# Tuning a nanobody against a septum formation initiator protein

A glutamate on a helix sits in the middle of this binding site, with an arginine right beside it and another one turn along. It belongs to our target, a septum formation initiator subfamily protein from Actinomycetes. The binder is a 119-residue nanobody, numbered sequentially along its chain rather than by an antibody scheme.

Target sequence: MYYLTHPVLTAAASRLETTGLMREMTHRLRCDSGLAAAYRRAHESYLAERDAIEPLGTSVSAGGMPDRVKCLHVLIAHSLAKGAGVNPLGDEAVALLAADPAAAGLIVGEQWR

Starting nanobody: EVKLVESGGGLVQPGGSLRLSCAASGFTFSNHAMGWYRQTPGKQRDLVADIHIAGPTHYGDSVKGRFTISRDNTKNTVYLQMNSLKPEDTAVYYCARLDYTDDDRIYYWGQGTQVTVSS

Computed backbone of the complex, before any changes:
């Protein structure tokens, strides 16, 4: 399981959640089959890692995966832990944090540029 | 009150260029997707381009490669750069704020600006 623990990152993620971003991302999943497939693969990777640590025996949704975006904190934590290219919508959210002056210095790595 | 004011329309020759601007007020601009639509008489408004909060852009098939949408969140403005204009691009162009729900899209429209491409 991946959690944002830094208060500045958590606050920045919460600010993104007050926007239309999550609903916009959920809409894109219905309209873009490539994105939907990539997001489902991210969900499966997340479950495989969670089950190795704490087996649940079900396909429980985290952050709204695989069909929706319900919590940016979960998606951002997933992308930061696994690196770019694993969670496409987490990657987009991290890129927005990298552009946020309050959070930008906490987002380290050229992959987020 | 959501207010969207388009500018930059006019008469231009085929092959020419125009840049449309849309000044937004009455809401937090950076929190919403924005778009440009166009309409000819007797037809529905068609997507020209949209730009999402995270930055992804989408274009109608007939304008891909010729038109570019952009936004400046510091100026609360969305732009449409229109190059290689054709007579078929003649329409009223509308700026829109796009809000997504679970099942639908909600549009807030400007008053429109006329673009006419004619020799």
């Amino acid at each position: 399981m991946y959690y944002l623990t830094h208060p500045v990152l958590t606050a920045a993620a919460s600010r993104l959640e007050t926007t239309g971003l999550m609903r916009e991302m959920t809409h894109r999943l219905r309209c873009d089959s490539g994105l939907a497939a990539a997001y489902r693969r991210a969900h499966e990777s997340y479950l495989a890692e969670r089950d190795a640590i704490e087996p649940l025996g079900t396909s429980v949704s985290a952050g709204g995966m695989p069909d929706r975006v319900k919590c940016l904190h979960v998606l951002i934590a997933h992308s930061l832990a696994k690196g770019a290219g694993v969670n496409p919508l987490g990657d987009e959210a991290v890129a927005l944090l990298a552009a946020d002056p309050a959070a930008a210095g906490l987002i380290v790595g050229e992959q987020w540029r | 009150e959501v207010k969207l004011v388009e500018s930059g329309g006019g008469l231009v020759q085929p092959g020419g260029s125009l840049r449309l601007s849309c000044a937004a007020s009455g809401f937090t601009f950076s929190n919403h997707a924005m778009g440009w639509y166009r309409q000819t008489p007797g037809k529905q408004r068609d997507l020209v381009a949209d730009i999402h909060i995270a930055g992804p852009t989408h274009y109608g098939d007939s304008v891909k490669g010729r038109f570019t949408i952009s936004r400046d969140n510091t100026k609360n403005t969305v732009y449409l750069q229109m190059n290689s204009l054709k007579p078929e691009d003649t329409a009223v162009y509308y700026c829109a704020r796009l809000d997504y729900t679970d099942d639908d899209r909600i549009y807030y429209w400007g008053q429109g600006t006329q673009v006419t491409v004619s020799s």

That glutamate is Glu24. In the starting design, the binder's His52 and Ile53 in the CDR2 loop and Tyr100 in CDR3 all rest against it. Asn31 in CDR1 meets the target's Thr19 and Gly20, while Asp102 in CDR3 reaches the target's Arg23 and Arg30.

Nothing here is measured in a lab: structures and outcomes alike are computed. Each variant is built on the best design so far, called the reference, and compared with it.

1. H52R puts arginine in place of the CDR2 histidine that lies against the target's Glu24 and Arg28. The prediction is a worse binder, and the change is dropped. No reliable pose emerges. Arginine could in principle pair with Glu24, but repulsion from Arg28 or the loss of a flat ring may outweigh that.

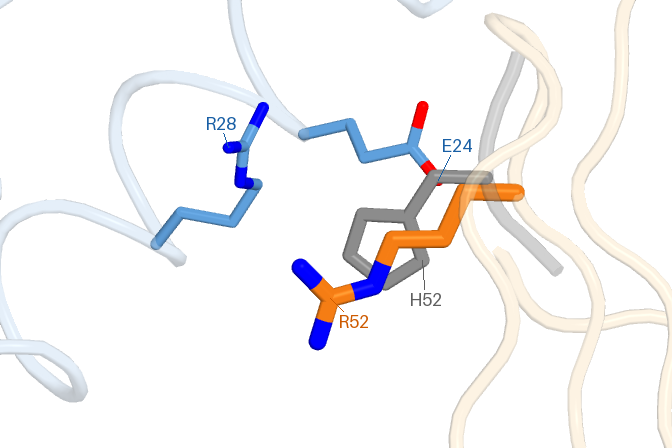
H52R beside Glu24 and Arg28, with the old side chain in gray, the new one in orange and target residues in blue. In every panel, a dashed line is a polar contact in that particular model; the text goes by what most predictions agree on, which may be fewer bonds.

2. I53Y enlarges the next binder residue, which nestles against the target's Gly20, Leu21 and Glu24 and makes a backbone hydrogen bond to Glu24. The calculations indicate that this disfavors the complex, and they leave its geometry uncertain. Glycine creates a shallow spot on a helix, which plausibly suits isoleucine better than a long, rigid tyrosine.

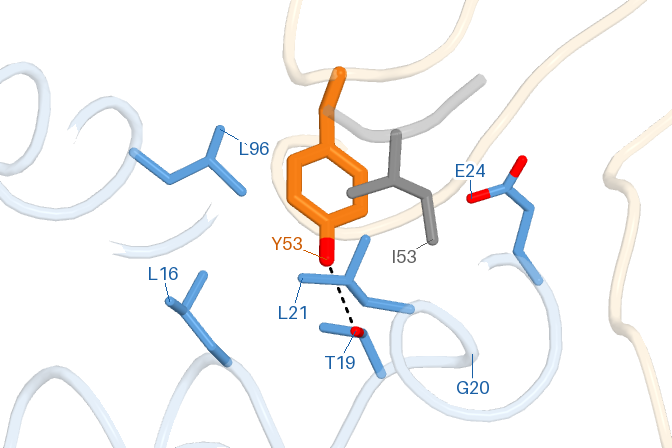
I53Y among target residues including Gly20, Leu21, Glu24 and Leu96.

3. T101E adds a negative charge in CDR3, where threonine only grazes the target's Arg23. This variant is predicted to bind more loosely. A salt bridge to Arg23 looks reasonable on paper, but there is no dependable structure to show one, and the threonine's faint contact does not explain the loss.

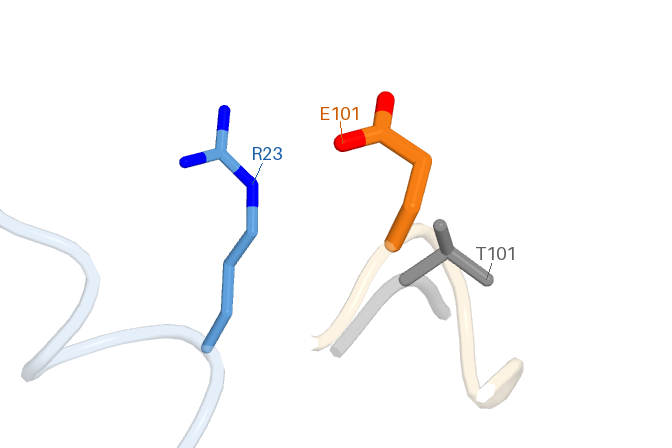
T101E next to the target's Arg23.

4. Y100E swaps in glutamate for the CDR3 tyrosine that lies across the target's Arg23, Glu24 and His27. As a result, predicted affinity decreases. The binder cannot be placed with confidence. The change probably gives up a broad packing surface while bringing a like charge close to Glu24.

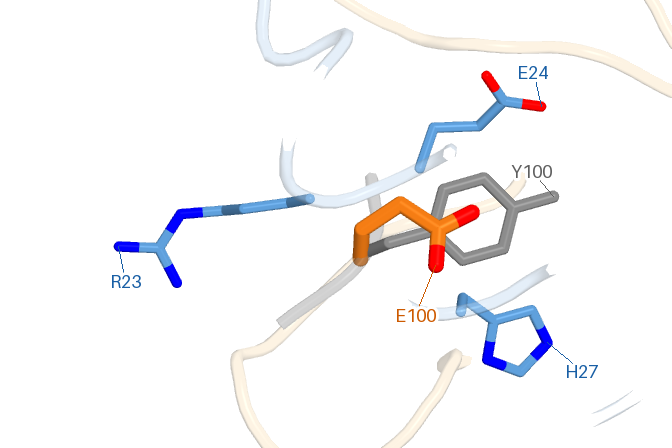
Y100E with the target's Arg23, Glu24 and His27.

5. H52Y replaces the binder's histidine against target Glu24 and Arg28 with a larger aromatic ring. In this binder, it is a computed improvement, and the variant becomes the reference. Tyr52 keeps the same partners, so the gain may come from covering more of the nonpolar stems of those charged side chains.

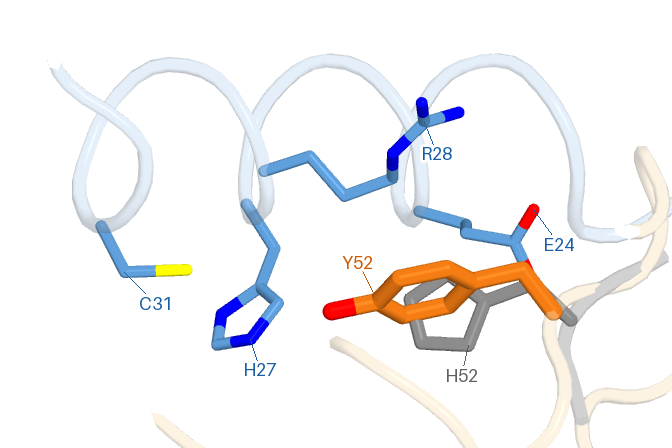
H52Y with the target's Glu24, His27, Arg28 and Cys31.

6. A33Y puts a large ring in CDR1, where alanine just brushes the target's Glu24. The forecast is a far worse binder, with no trustworthy pose. A light contact need not mean spare room: the binder already surrounds Glu24, and tyrosine may crowd it.

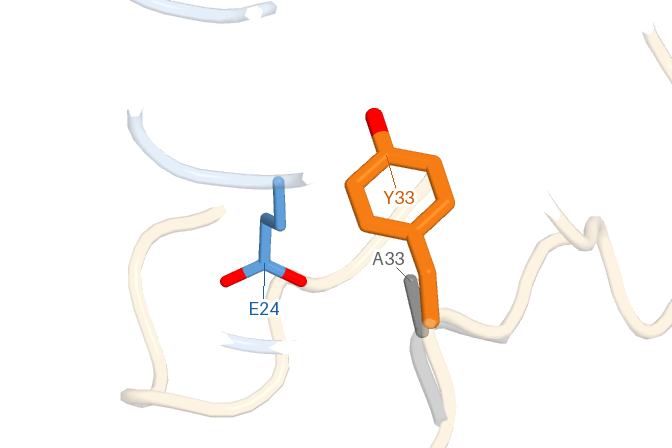
A33Y near the target's Glu24, with the variant laid onto the reference's pose.

7. Y52Q + Y100K exchanges two binder tyrosines for flexible polar residues. The first rests on the target's Glu24 and Arg28, the second on Arg23, Glu24 and His27. By calculation, the pair strongly disfavors complex formation, and no clear binding arrangement remains. Losing both rings is a likely cause, though the damage cannot be divided between the changes.

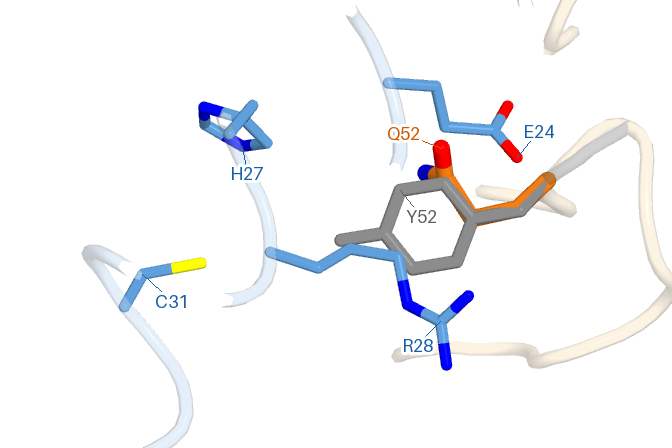
Y52Q laid onto the reference's pose, beside the target's Glu24, His27, Arg28 and Cys31.

8. Y100L offers the target's Arg23, Glu24 and His27 a hydrophobic leucine in place of the tyrosine ring. The variant is expected to bind far more loosely, and its placement is unresolved. Since leucine adds no charge, this suggests that the position depends on tyrosine's reach, flat shape or hydroxyl group.

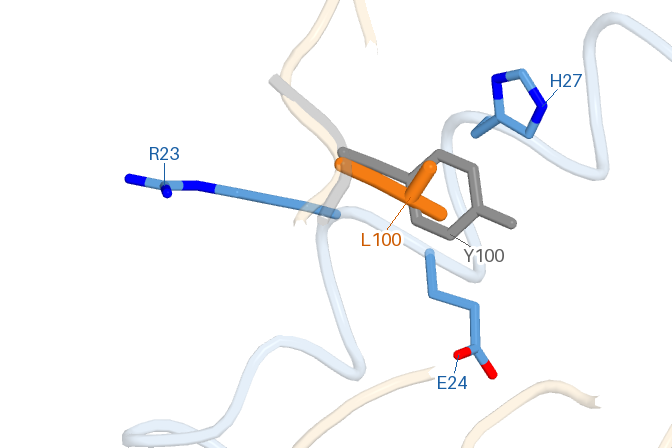
Y100L facing the target's Arg23, Glu24 and His27.

9. D103T removes a negative charge from a CDR3 position that skims the target's Arg30. Computed affinity holds, and the reference stays as it is. Thr103 makes the same glancing contact, so the aspartate's charge probably contributes little.

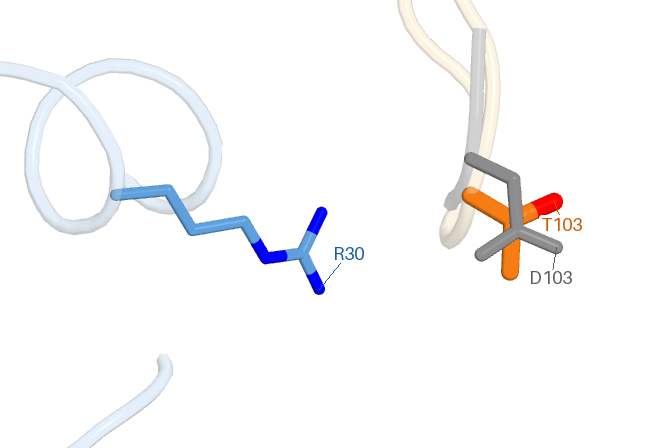
D103T beside the target's Arg30.

10. D102Q neutralizes the binder aspartate that forms a salt bridge with target Arg23 and a backbone hydrogen bond to Arg30. The change is predicted to be neutral for binding and is not kept. Gln102 retains the hydrogen bond but loses the salt bridge. Ion pairs exposed to water often add little net stability, which may be the case here.

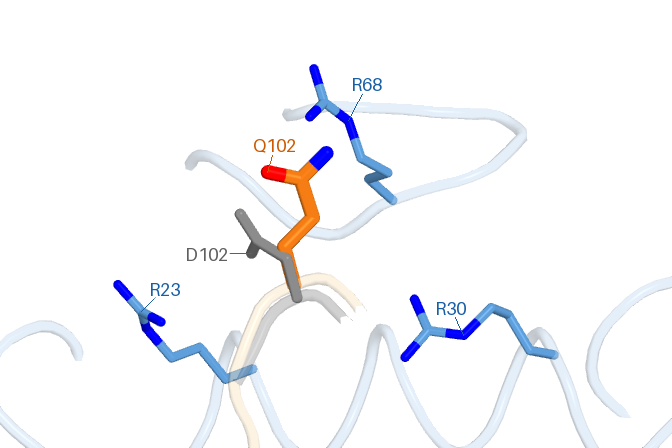
D102Q with the target's Arg23, Arg30 and Arg68.

11. Y52W + H58K enlarges the CDR2 ring on target Glu24 and Arg28, and replaces a histidine that has no consistent target contact. The prediction is a better binder, and both changes pass into the new reference. Trp52 lies on the same residues, while Lys58 just reaches the target's Cys31. The broader ring is a plausible source of the gain, but neither change is tested alone.

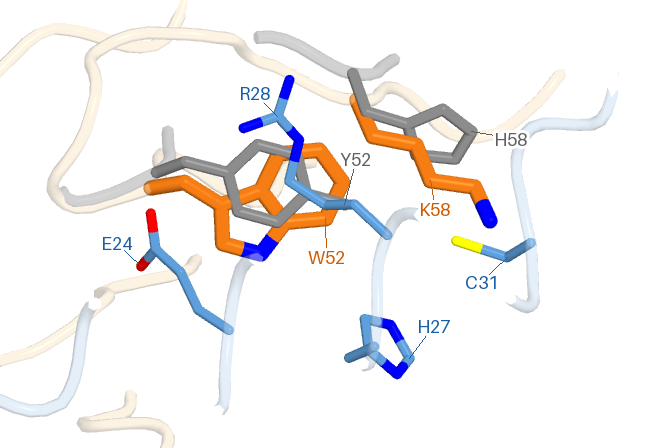
Y52W + H58K with the target's Glu24, His27, Arg28 and Cys31.

12. I53K places a positive charge where the binder's isoleucine meets target Gly20, Leu21 and Glu24. The calculations weigh heavily against this complex and give no reliable pose. Although Glu24 offers an opposite charge, lysine probably fits poorly on the nonpolar surface of Gly20 and Leu21.

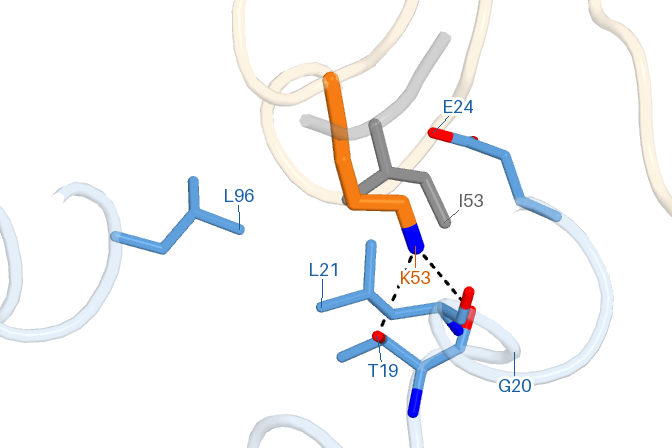
I53K among the target's Thr19, Gly20, Leu21, Glu24 and Leu96.

13. I53Q trades the same isoleucine, on the same target patch, for an uncharged polar side chain. Modelled binding is far looser, and the new contacts cannot be read with confidence. Charge alone therefore seems an insufficient explanation: together with tyrosine and lysine, glutamine points to a need for compact hydrophobic packing.

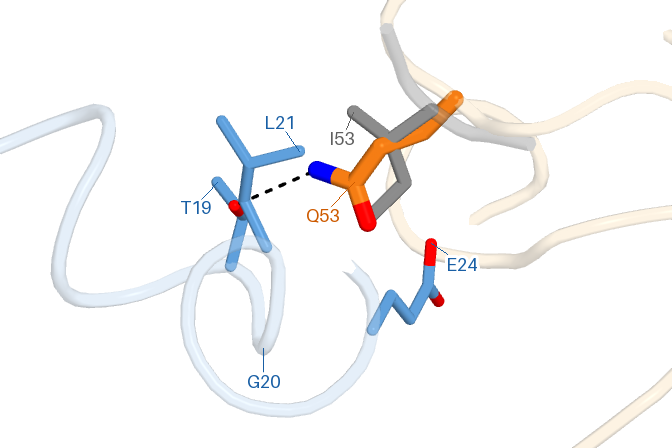
I53Q with the target's Thr19, Gly20, Leu21 and Glu24.

14. N31V + R105S alters two binder loops. Asn31 in CDR1 rests on target Thr19 and shares a backbone-to-backbone hydrogen bond with Gly20, while Arg105 in CDR3 leans on target His27. With both changes, predicted affinity falls. Val31 still meets Thr19 but lacks the hydrogen bond, and Ser105 hardly reaches His27. Branched valine may shift the backbone, although either change could be responsible.

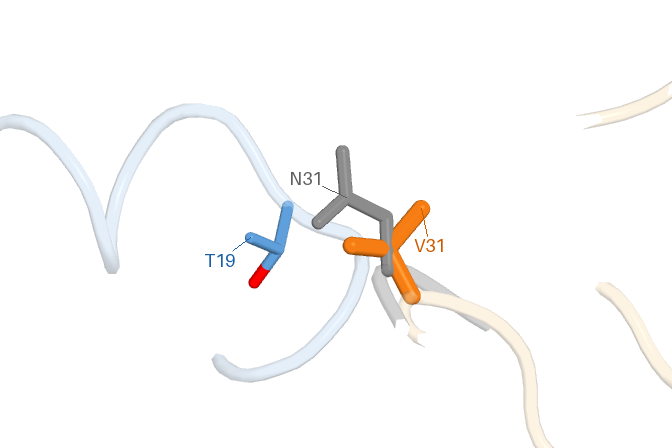
N31V beside the target's Thr19.

15. R105T shortens the binder arginine that leans on target His27, this time with no accompanying change. It is a predicted improvement for binding and joins the reference. Thr105 has no lasting contact with the target, so contacts do not explain the gain. One possibility is that removing a positive charge near an arginine-rich helix helps. That would cast suspicion on N31V in the previous variant, though serine and threonine need not behave alike.

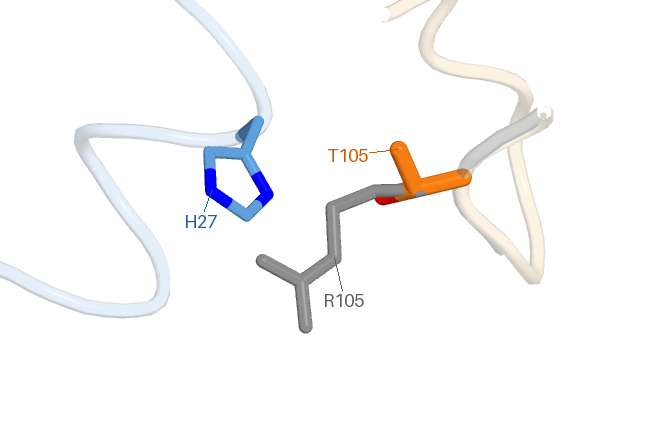
R105T near the target's His27.

16. Y100V puts a short, branched residue in place of the binder tyrosine spanning target Arg23, Glu24 and His27. It is modelled as a far worse binder. Val100 keeps only the contact with His27, which the binder's Trp52 now also touches. Valine appears too short to cover the patch, and the added tryptophan contact does not make up for it.

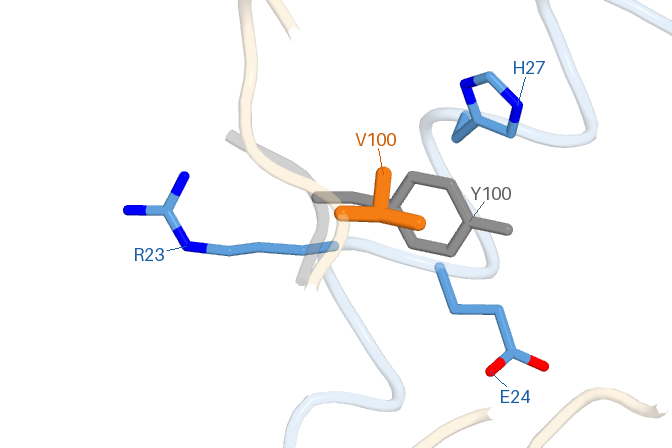
Y100V with the target's Arg23, Glu24 and His27.

17. A33R brings a long, positive side chain to the CDR1 position where alanine lightly touches target Glu24. The calculations indicate that it strongly disfavors the complex, with no convincing pose. As with tyrosine here, lack of space is the likely problem, whatever attraction Glu24 might offer.

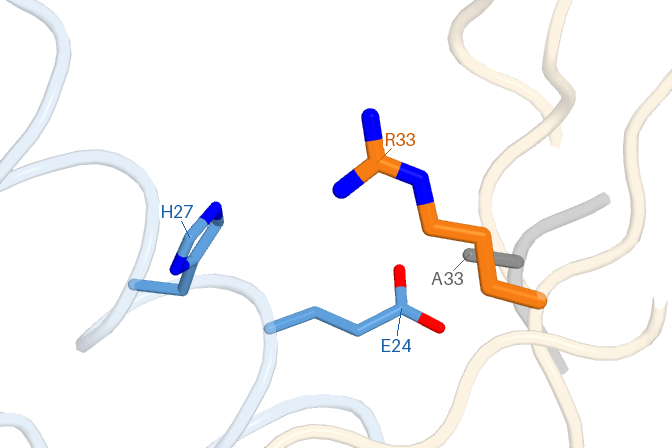
A33R near the target's Glu24 and His27.

18. I53K returns, now on the reference carrying Thr105, again replacing the isoleucine against target Gly20, Leu21 and Glu24. Expected affinity drops sharply, and the pose is again uncertain. The repeat suggests that the preference for isoleucine is local and survives the change in CDR3.

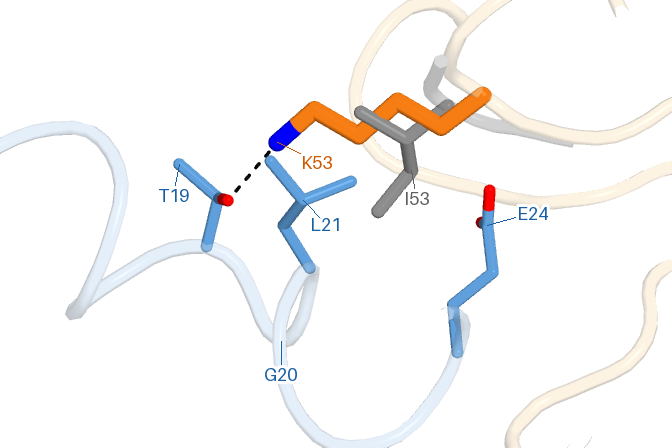
I53K beside the target's Thr19, Gly20, Leu21 and Glu24.

The best design overall is variant 15, which carries H52W + H58K + R105T relative to the start. It is predicted to bind far better than the starting nanobody, with moderate confidence in the modelled interface.

Final sequence: EVKLVESGGGLVQPGGSLRLSCAASGFTFSNHAMGWYRQTPGKQRDLVADIWIAGPTKYGDSVKGRFTISRDNTKNTVYLQMNSLKPEDTAVYYCARLDYTDDDTIYYWGQGTQVTVSS

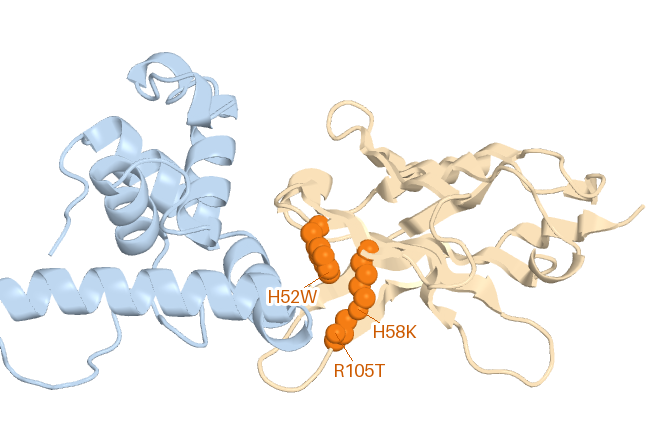
The whole final complex, with the target in pale blue, the binder in pale orange and the side chains that differ from the start as orange spheres.

The predictions favor a binder that packs closely around the target's Glu24, with binder positions 52, 53 and 100 carrying the interface. Position 52 does best with a large aromatic ring over Glu24 and Arg28: tyrosine helps on its own, and tryptophan does better in company with Lys58. Position 53 favors compact, hydrophobic isoleucine against Gly20 and Leu21. Position 100 favors tyrosine across Arg23, Glu24 and His27 over every replacement tried.

Around that core, the final model has backbone hydrogen bonds linking binder Asn31 to target Gly20, binder Ala54 to target Glu24, and binder Asp102 to target Arg30. The binder's Pro56 rests on target Arg28, and Asp102 now forms its salt bridge with target Arg68. Binder positions 102 and 103 each tolerate a neutral polar residue, and position 105 prefers threonine to arginine.

The predictions argue against bulk at binder position 33, polar or oversized residues at 53, and losing the ring at 52 or 100. They also give no support to adding a charge simply because an opposite one is nearby, as at positions 33, 52, 53, 100 and 101. Highly charged as this helix is, it appears to reward a close fit more than charge pairing.